# Reading a minibinder's interface with MsrA

The surface this binder covers centres on an exposed β-strand edge, flanked by a hydrophobic helix face and loops carrying charged and aromatic side chains. It belongs to the peptide-methionine (S)-S-oxide reductase MsrA from an unclassified Aminobacterium. All structures here are models, and every effect on binding is calculated rather than measured.

Target sequence: GIIRGVLSTRVGYAGGDTEDPTYHNLGNHIESIQIDYDSQVISFKKLLSIFAESHDSTRVSFARQYMSAIFYSDEKQREEAFAWKEAMNRQGNRPVVTKIMPLKVFYLAEAYHQKYWLRLHRELLREYQVQYPQYEDFLNSTSVARVNGYLGGEGTLSMLEKDVPGLGLSDEGQRRLKNVVQNRD

Starting binder, 70 residues: SRPLTPEEHQEVKDGLLSIVRTEFGKPLKSEDVQMELYPDPDNPAIVYAFLFFEEGGEPKAHLIQMRPRN

Predicted structure:
Amino acid sequence: GIIRGVLSTRVGYAGGDTEDPTYHNLGNHIESIQIDYDSQVISFKKLLSIFAESHDSTRVSFARQYMSAIFYSDEKQREEAFAWKEAMNRQGNRPVVTKIMPLKVFYLAEAYHQKYWLRLHRELLREYQVQYPQYEDFLNSTSVARVNGYLGGEGTLSMLEKDVPGLGLSDEGQRRLKNVVQNRD
Amino acid sequence: SRPLTPEEHQEVKDGLLSIVRTEFGKPLKSEDVQMELYPDPDNPAIVYAFLFFEEGGEPKAHLIQMRPRN
Repeated sequence: GIIRGVLSTRVGYAGGDTEDPTYHNLGNHIESIQIDYDSQVISFKKLLSIFAESHDSTRVSFARQYMSAIFYSDEKQREEAFAWKEAMNRQGNRPVVTKIMPLKVFYLAEAYHQKYWLRLHRELLREYQVQYPQYEDFLNSTSVARVNGYLGGEGTLSMLEKDVPGLGLSDEGQRRLKNVVQNRD
Repeated sequence: SRPLTPEEHQEVKDGLLSIVRTEFGKPLKSEDVQMELYPDPDNPAIVYAFLFFEEGGEPKAHLIQMRPRN
């Protein structure tokens, strides 16, 4: 994440009804991203203040029949979604395949799925692993998220030149990162 | 109480697609993706974004949970 106001990102699984999903045993979960943001920079609260008034009664209704899923945020919505599915199954000659998925539960993906591009650059990865020996701190690092974004092809050399002093990289790490971004074009 | 303008909606979508490309390695085109935003009813600073698209003719989605830190 190179976007101003994004503090950290992490990959995971959400929306399914199984516990502890994994990449190889995903069940009915979908691949998801959790983003921590700085509300002083990103005014999502201001932009979305009107959505606060279209709350619980619309939660079941934001299910997308196109993807064949209903998302719930509380037990009442879950019960309503399952009652709907049961009723539809009684009426039809084919099983309803609509998935009924919890909205609020996010399962963190395996470590090797986190920061994919950074993990392909061993020297840069090692710098941050030494700096953040606790894995949670590594995942919460804004610098880690930004470097992963640049290595993944986002941003420009001009943006990188402005960001580099704040990334916590050694002089060698800075040169490695700039070289990757420059050789891209 | 106002809806997002088309420009604001597109700006959010472009930003989230940038993150999707780097986190999942998927080069999704903006015109191939539909986005819907839903604030959490208990804490409106938490926002859920659904990105709907097709992959091999099958409907797919990503969920993005945006939450404030601190």

The binder's third strand pairs with the target through backbone hydrogen bonds, from binder L63, Q65 and R67 to target I33, I35 and Y37. The binder's helix sets E23 and F24 against target V11 and I33, while its loop residues D40 and D42 reach target K104. Changes are always in the binder, and each variant builds on the template, the best design so far.

## 1. V12I and F50I

Together, V12I and F50I are predicted to stabilize the complex. In the binder's helix, residue 12 moves its contact from target F44 to L47; in the second strand, residue 50 still meets target F71 and L103 without its ring. Either isoleucine could supply the better fit, and both enter the template.

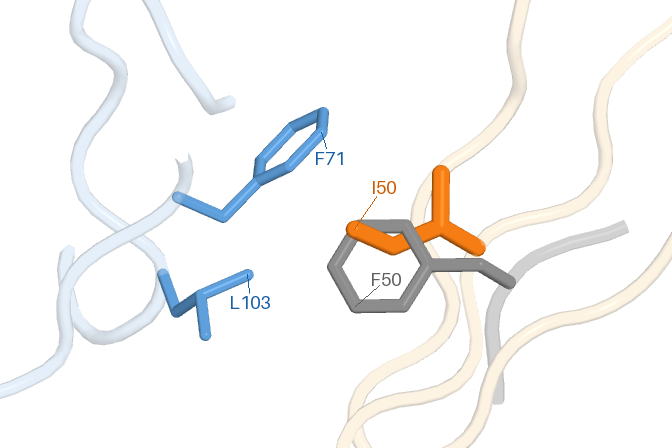
F50I beside target F71 and L103, with the old side chain gray, the new one orange and target residues blue. The close-ups each come from a single predicted structure, whose polar contacts are dashed; the text counts only contacts that most of the models share.

## 2. R2W, E8Q and S18I

The variant with R2W, E8Q and S18I scores level with the template, which stays. Near the binder's N terminus, W2 keeps target I50, adding a hydrogen bond to its backbone and contact with target F51. On the helix, I18 cannot make serine's hydrogen bond to target E154, and residue 8 remains peripheral. Gains and losses may cancel.

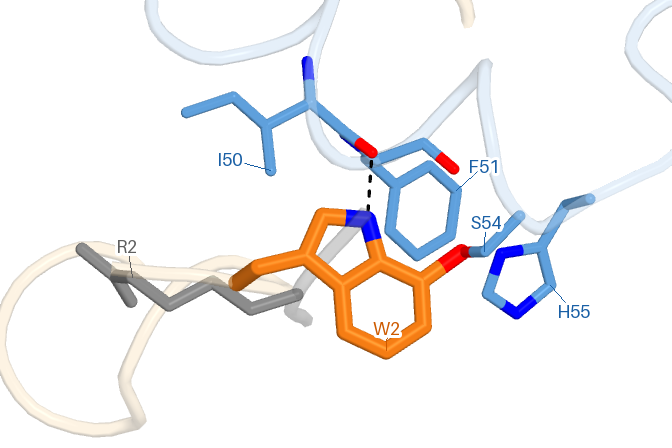
R2W with target I50, F51, S54 and H55.

## 3. E36Y, P41H and Y48D

With E36Y, P41H and Y48D, the modelled interface deteriorates. Binder residue 36 stays marginal, and loop residue 41 trades target S73 for S57. On the second strand, D48 loses tyrosine's contact with target K104, and binder D42 loses its salt bridge to the same lysine, plausibly the main cost. None is kept.

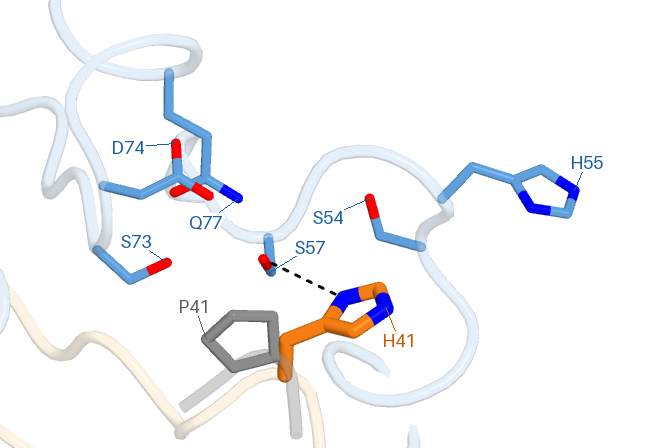
P41H among target H55, S57, S73 and D74.

## 4. E23R and Y48I

E23R with Y48I is predicted to be severely damaging, and both are dropped. Binder R23 still lies against target V11 and I33, but the hydrogen bond to target T9 and salt bridge to target K115 disappear. A positive charge near that lysine is probably unfavorable, although binder I48 also loses contact with target K104.

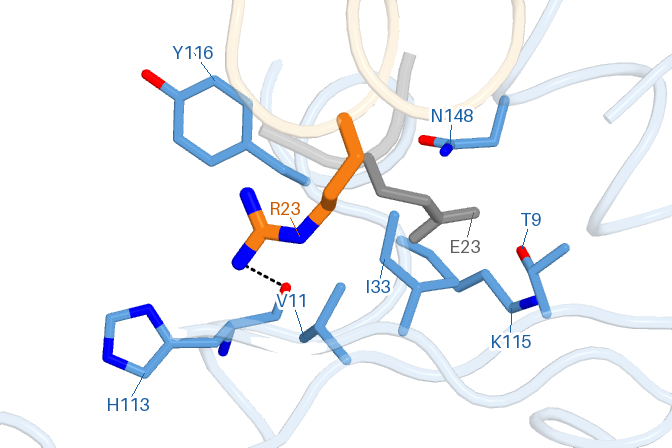
E23R with target T9, V11, I33 and K115.

## 5. L16R, K26G and L37P

Combining L16R, K26G and L37P makes the design far less likely to bind, by the model, so the template stands. No reliable placement emerges, leaving only the old contacts to reason from. Glycine removes a side chain that paired with target E31, proline may distort the first strand where leucine touched target F51, and arginine brings charge near target I35.

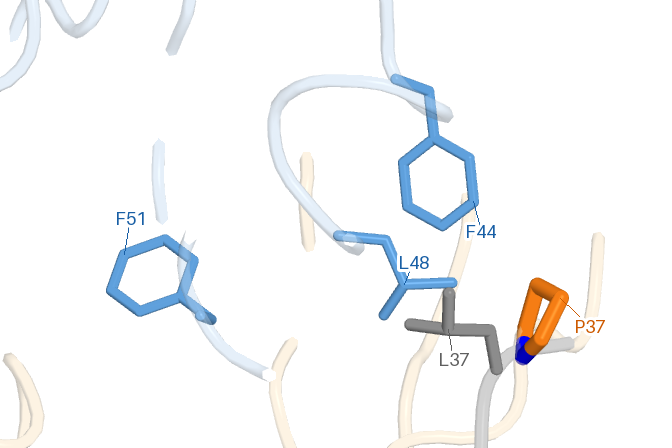
L37P with target F44, L48 and F51.

## 6. F24E and E36R

F24E plus E36R scores far below the template and is discarded. The model cannot place this binder with confidence. Binder F24 had rested on target V11, E31, S32 and I33, whereas binder E36 only grazed the surface. The likelier culprit is therefore an acid replacing the ring, beside hydrophobic residues and another glutamate.

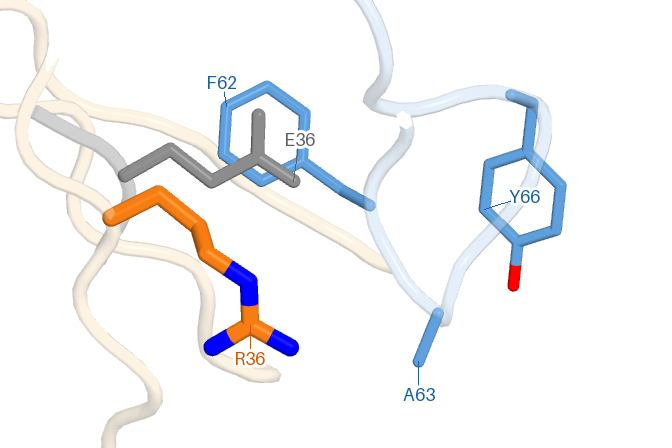
E36R with target F62, A63 and Y66.

## 7. R2K and E36K

R2K and E36K are predicted to be tolerated, without an advantage that would replace the template. Binder K2 gives up target I50 and merely brushes target S49, while binder K36 finds no lasting partner. Neither position appears to contribute much in this template, which strengthens the suspicion of F24E in the previous variant.

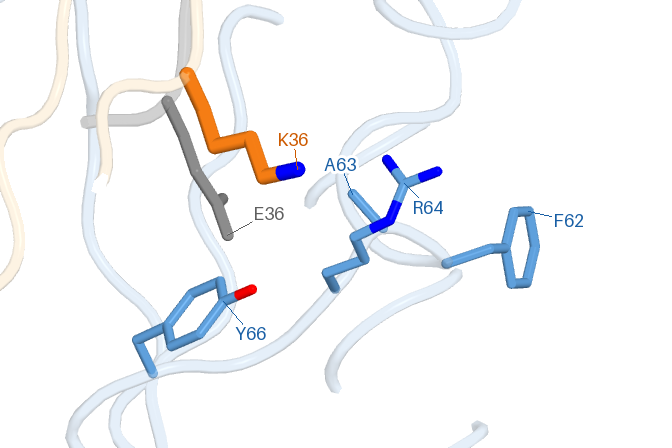
E36K near target F62, A63, R64 and Y66.

## 8. Y48R and R69T

The pair Y48R and R69T is predicted to destabilize the complex and is not retained. In the binder's tail, T69 preserves backbone pairing with target Y37 but loses arginine's bonds to target S8, D36 and N140. Binder R48 gains a hydrogen bond to the backbone of target L103, yet binder D40 and D42 both release target K104, perhaps disturbed by the new positive charge.

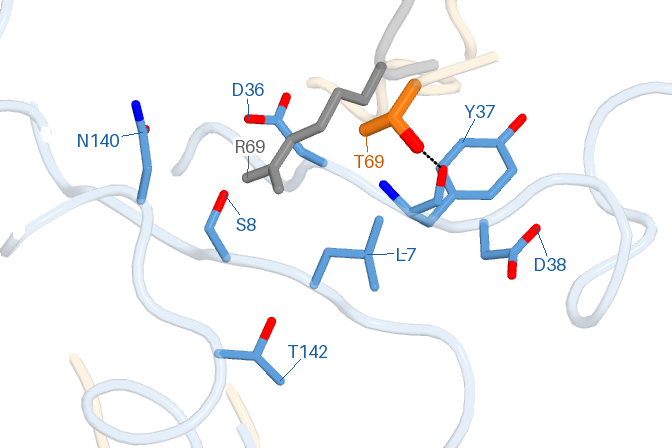
R69T with target L7, S8, D36, Y37 and N140.

## 9. P39S and R69L

The modelled interface improves with P39S and R69L, and both join the template. On the first strand, S39 gives up proline's packing against target F51, A52 and H55. Binder L69 keeps target L7, D36 and Y37 while shedding arginine's polar side-chain bonds and its like-charge approach to target R10. Relief of that repulsion may help, as may the restored hydrogen bond from binder E23 to target N148.

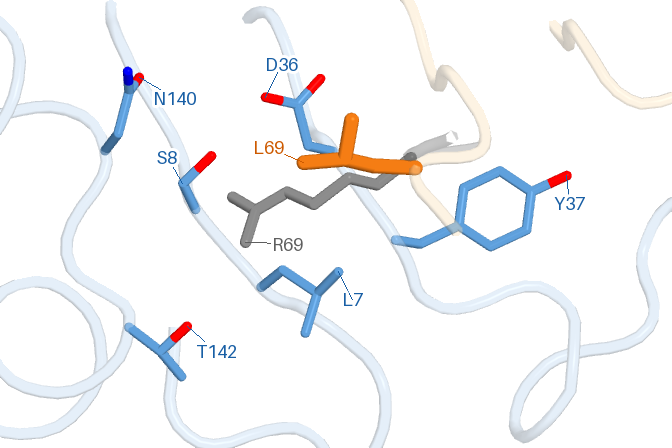
R69L with target L7, S8, D36 and Y37.

## 10. R2N, E23N and G25Q

R2N, E23N and G25Q together score below the template and are left behind. Binder N23 retains target V11 but loses the bonds to target T9, N148 and K115. New contacts from binder Q25 to target Y116 and W117, and from binder N2 to target S49, apparently cannot compensate for the glutamate's network.

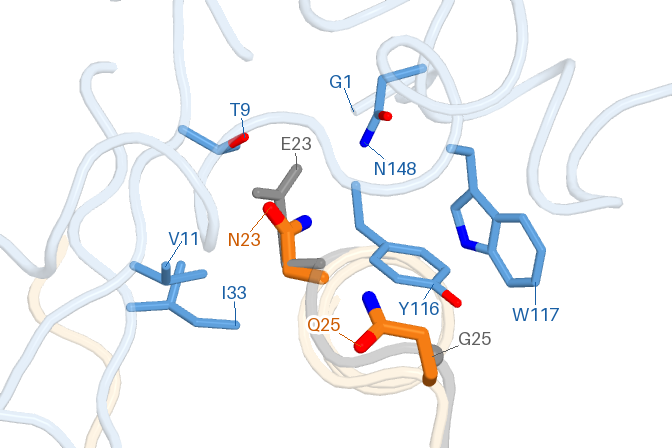
E23N and G25Q with target T9, V11, Y116, W117 and N148.

## 11. V20F and R67L

V20F with R67L is predicted to destabilize the complex greatly, so neither is adopted. Binder L67 maintains the strand pairing and escapes the charge of target R10, but forfeits the salt bridge to target D36. On the helix, F20 touches target I33 just as valine did. The lost bridge or crowding by the ring could be responsible.

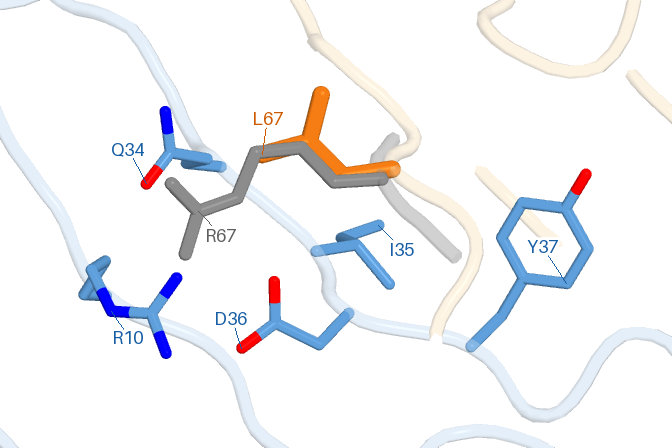
R67L with target R10, Q34, I35, D36 and Y37.

## 12. F53W and Q65V

A binder carrying F53W and Q65V is less likely to bind, by the model, and the template is unchanged. Binder residue 53 hardly engages the target before or after. Binder V65 keeps its backbone pairing but loses glutamine's hydrogen bonds to target Q34 and the backbone of target K104, suggesting that polar reach matters here.

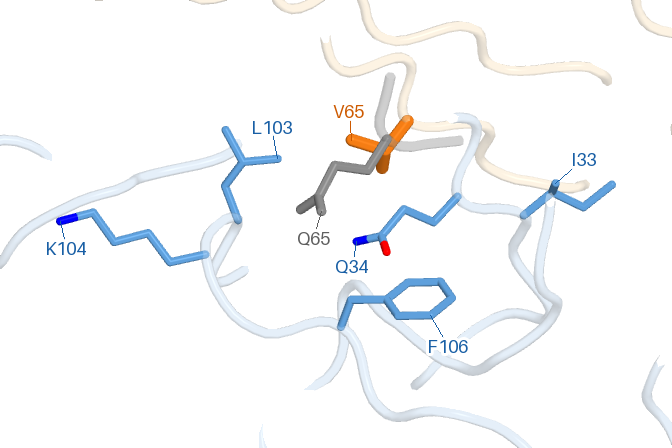
Q65V with target I33, Q34, K104 and F106.

## 13. E36Q and L69R

Introducing E36Q and L69R is predicted to be damaging, and neither stays. In this template binder E36 forms a salt bridge with target R64, which glutamine loses. Binder R69 recovers its old polar bonds along with its proximity to target R10. This fits a preference for leucine at 69, though the broken bridge is an alternative explanation.

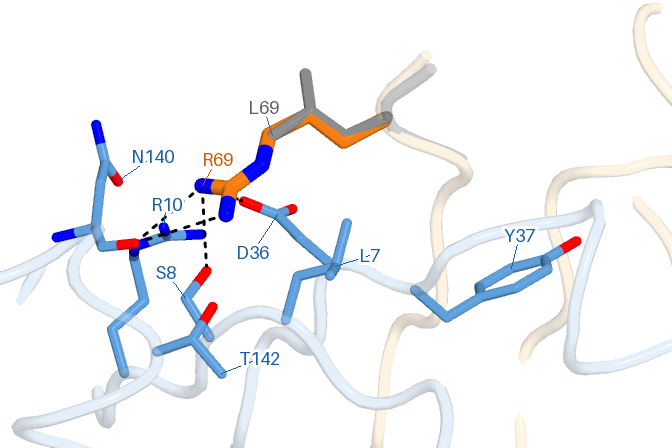
L69R with target L7, S8, R10, D36 and N140.

## 14. Y48V, E54D and P59Y

After Y48V, E54D and P59Y, the modelled interface deteriorates, so the template holds. Binder V48 leaves target L103 and K104 for F51. The shorter binder D54 loses target Y66, while binder Y59 hydrogen-bonds to that residue's backbone. The whole binder shifts, making individual effects hard to assign.

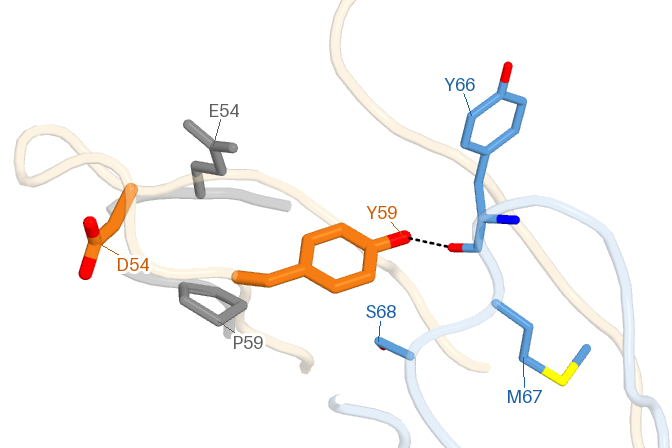
P59Y and E54D with target Y66, M67 and S68.

## 15. Q34M and D40Y

The Q34M and D40Y variant scores far below the template and is set aside. Binder M34 gains packing against target R64, and binder Y40 against target S73 and L103. However, target K104 loses its salt bridges to binder residues 40 and 42 and its contact with binder Y48. Dismantling this cluster probably outweighs the added packing.

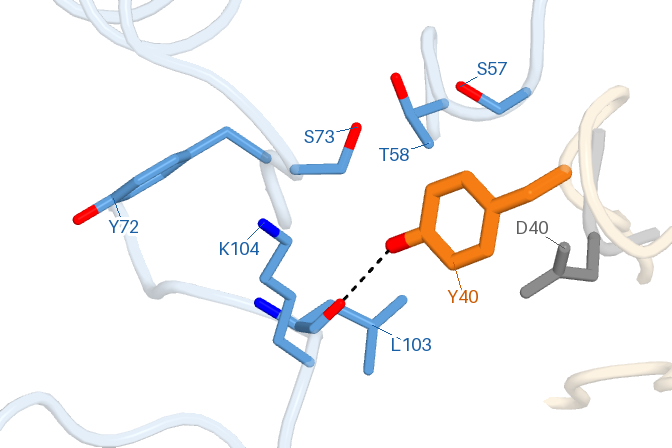
D40Y with target S73, L103 and K104.

## 16. D42E and R67Q

D42E and R67Q leave the design less likely to bind, by the model, and are not carried forward. Despite keeping its charge, binder E42 only skims target K104, suggesting that side-chain length matters in this loop. Binder Q67 replaces the salt bridge to target D36 with a hydrogen bond. Either lost ion pair could explain the decline.

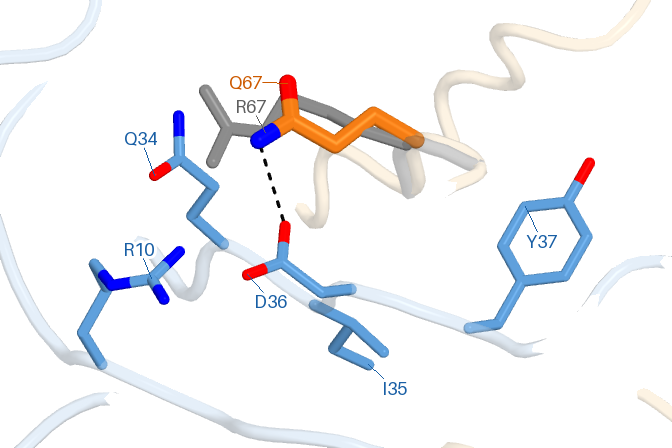
R67Q with target R10, Q34 and D36.

## 17. T22S, P59I and M66L

T22S, P59I and M66L are predicted to be advantageous, giving a new template. On the helix, S22 keeps only its backbone hydrogen bond to target N148. On the third strand, I59 holds target Y66 but releases M67, and binder L66 holds target I35 and Y37 but releases F44. These losses do not explain the gain. Contacts appearing elsewhere may contribute: binder L4, E11 and Y38 now meet target I50, L47 and F71, respectively.

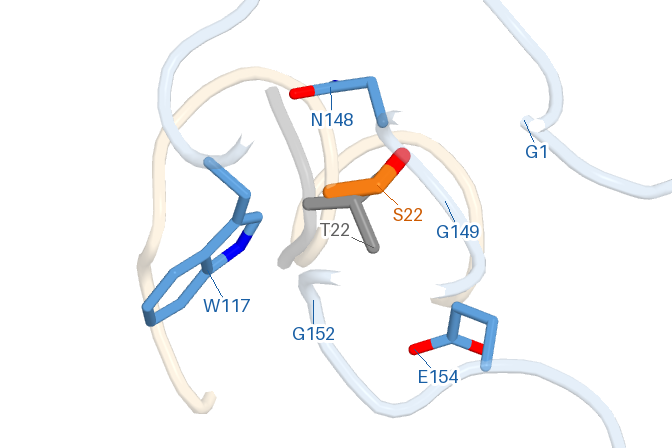
T22S with target W117, N148, G149, G152 and E154.

## 18. F24V and A45L

With F24V and A45L, the modelled interface deteriorates sharply, and both are rejected. Binder L45 preserves the loop's backbone hydrogen bond to target Y37. Binder V24 reaches only target I33, the binder moves, and its E23 loses contact with target V11. The large ring thus seems to fill this patch and help position its neighbor.

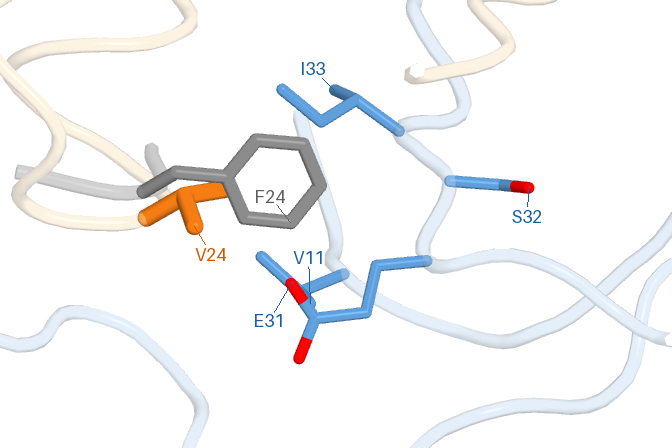
F24V with target V11, E31, S32 and I33.

## What this target wants from a binder

The best design is variant 17, which carries V12I, T22S, P39S, F50I, P59I, M66L and R69L. It scores far above the start, with a confidently predicted interface.

Final sequence: SRPLTPEEHQEIKDGLLSIVRSEFGKPLKSEDVQMELYSDPDNPAIVYAILFFEEGGEIKAHLIQLRPLN

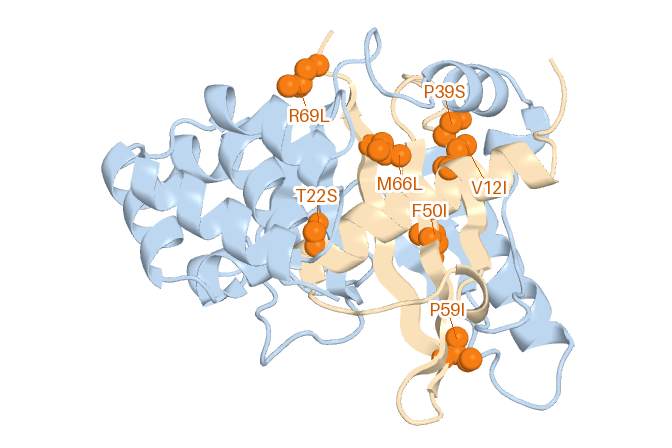
The final complex, with the target pale blue, the binder pale orange and side chains that differ from the start as orange spheres.

Because changes always came in groups, preferences at single positions are inferences. The predictions favor a binder strand paired along target I33 to Y37 and reinforced by side chains: glutamine at 65 for target Q34 and the K104 backbone, and arginine at 67 for target D36. On the binder's helix, they favor glutamate at 23 for target T9, K115 and N148, with phenylalanine at 24 covering target V11 and I33. Around target K104, they favor binder aspartates at 40 and 42 and tyrosine at 48.

Aliphatic side chains appear to suit binder positions 12, 50, 59, 66 and 69, serine is accommodated at 22 and 39, and position 2 is fairly permissive. The predictions argue against neutralizing or reversing the charge at binder 23, shrinking or charging 24, and trading the salt bridges to target K104, or from binder 67 to target D36, for hydrophobic side chains.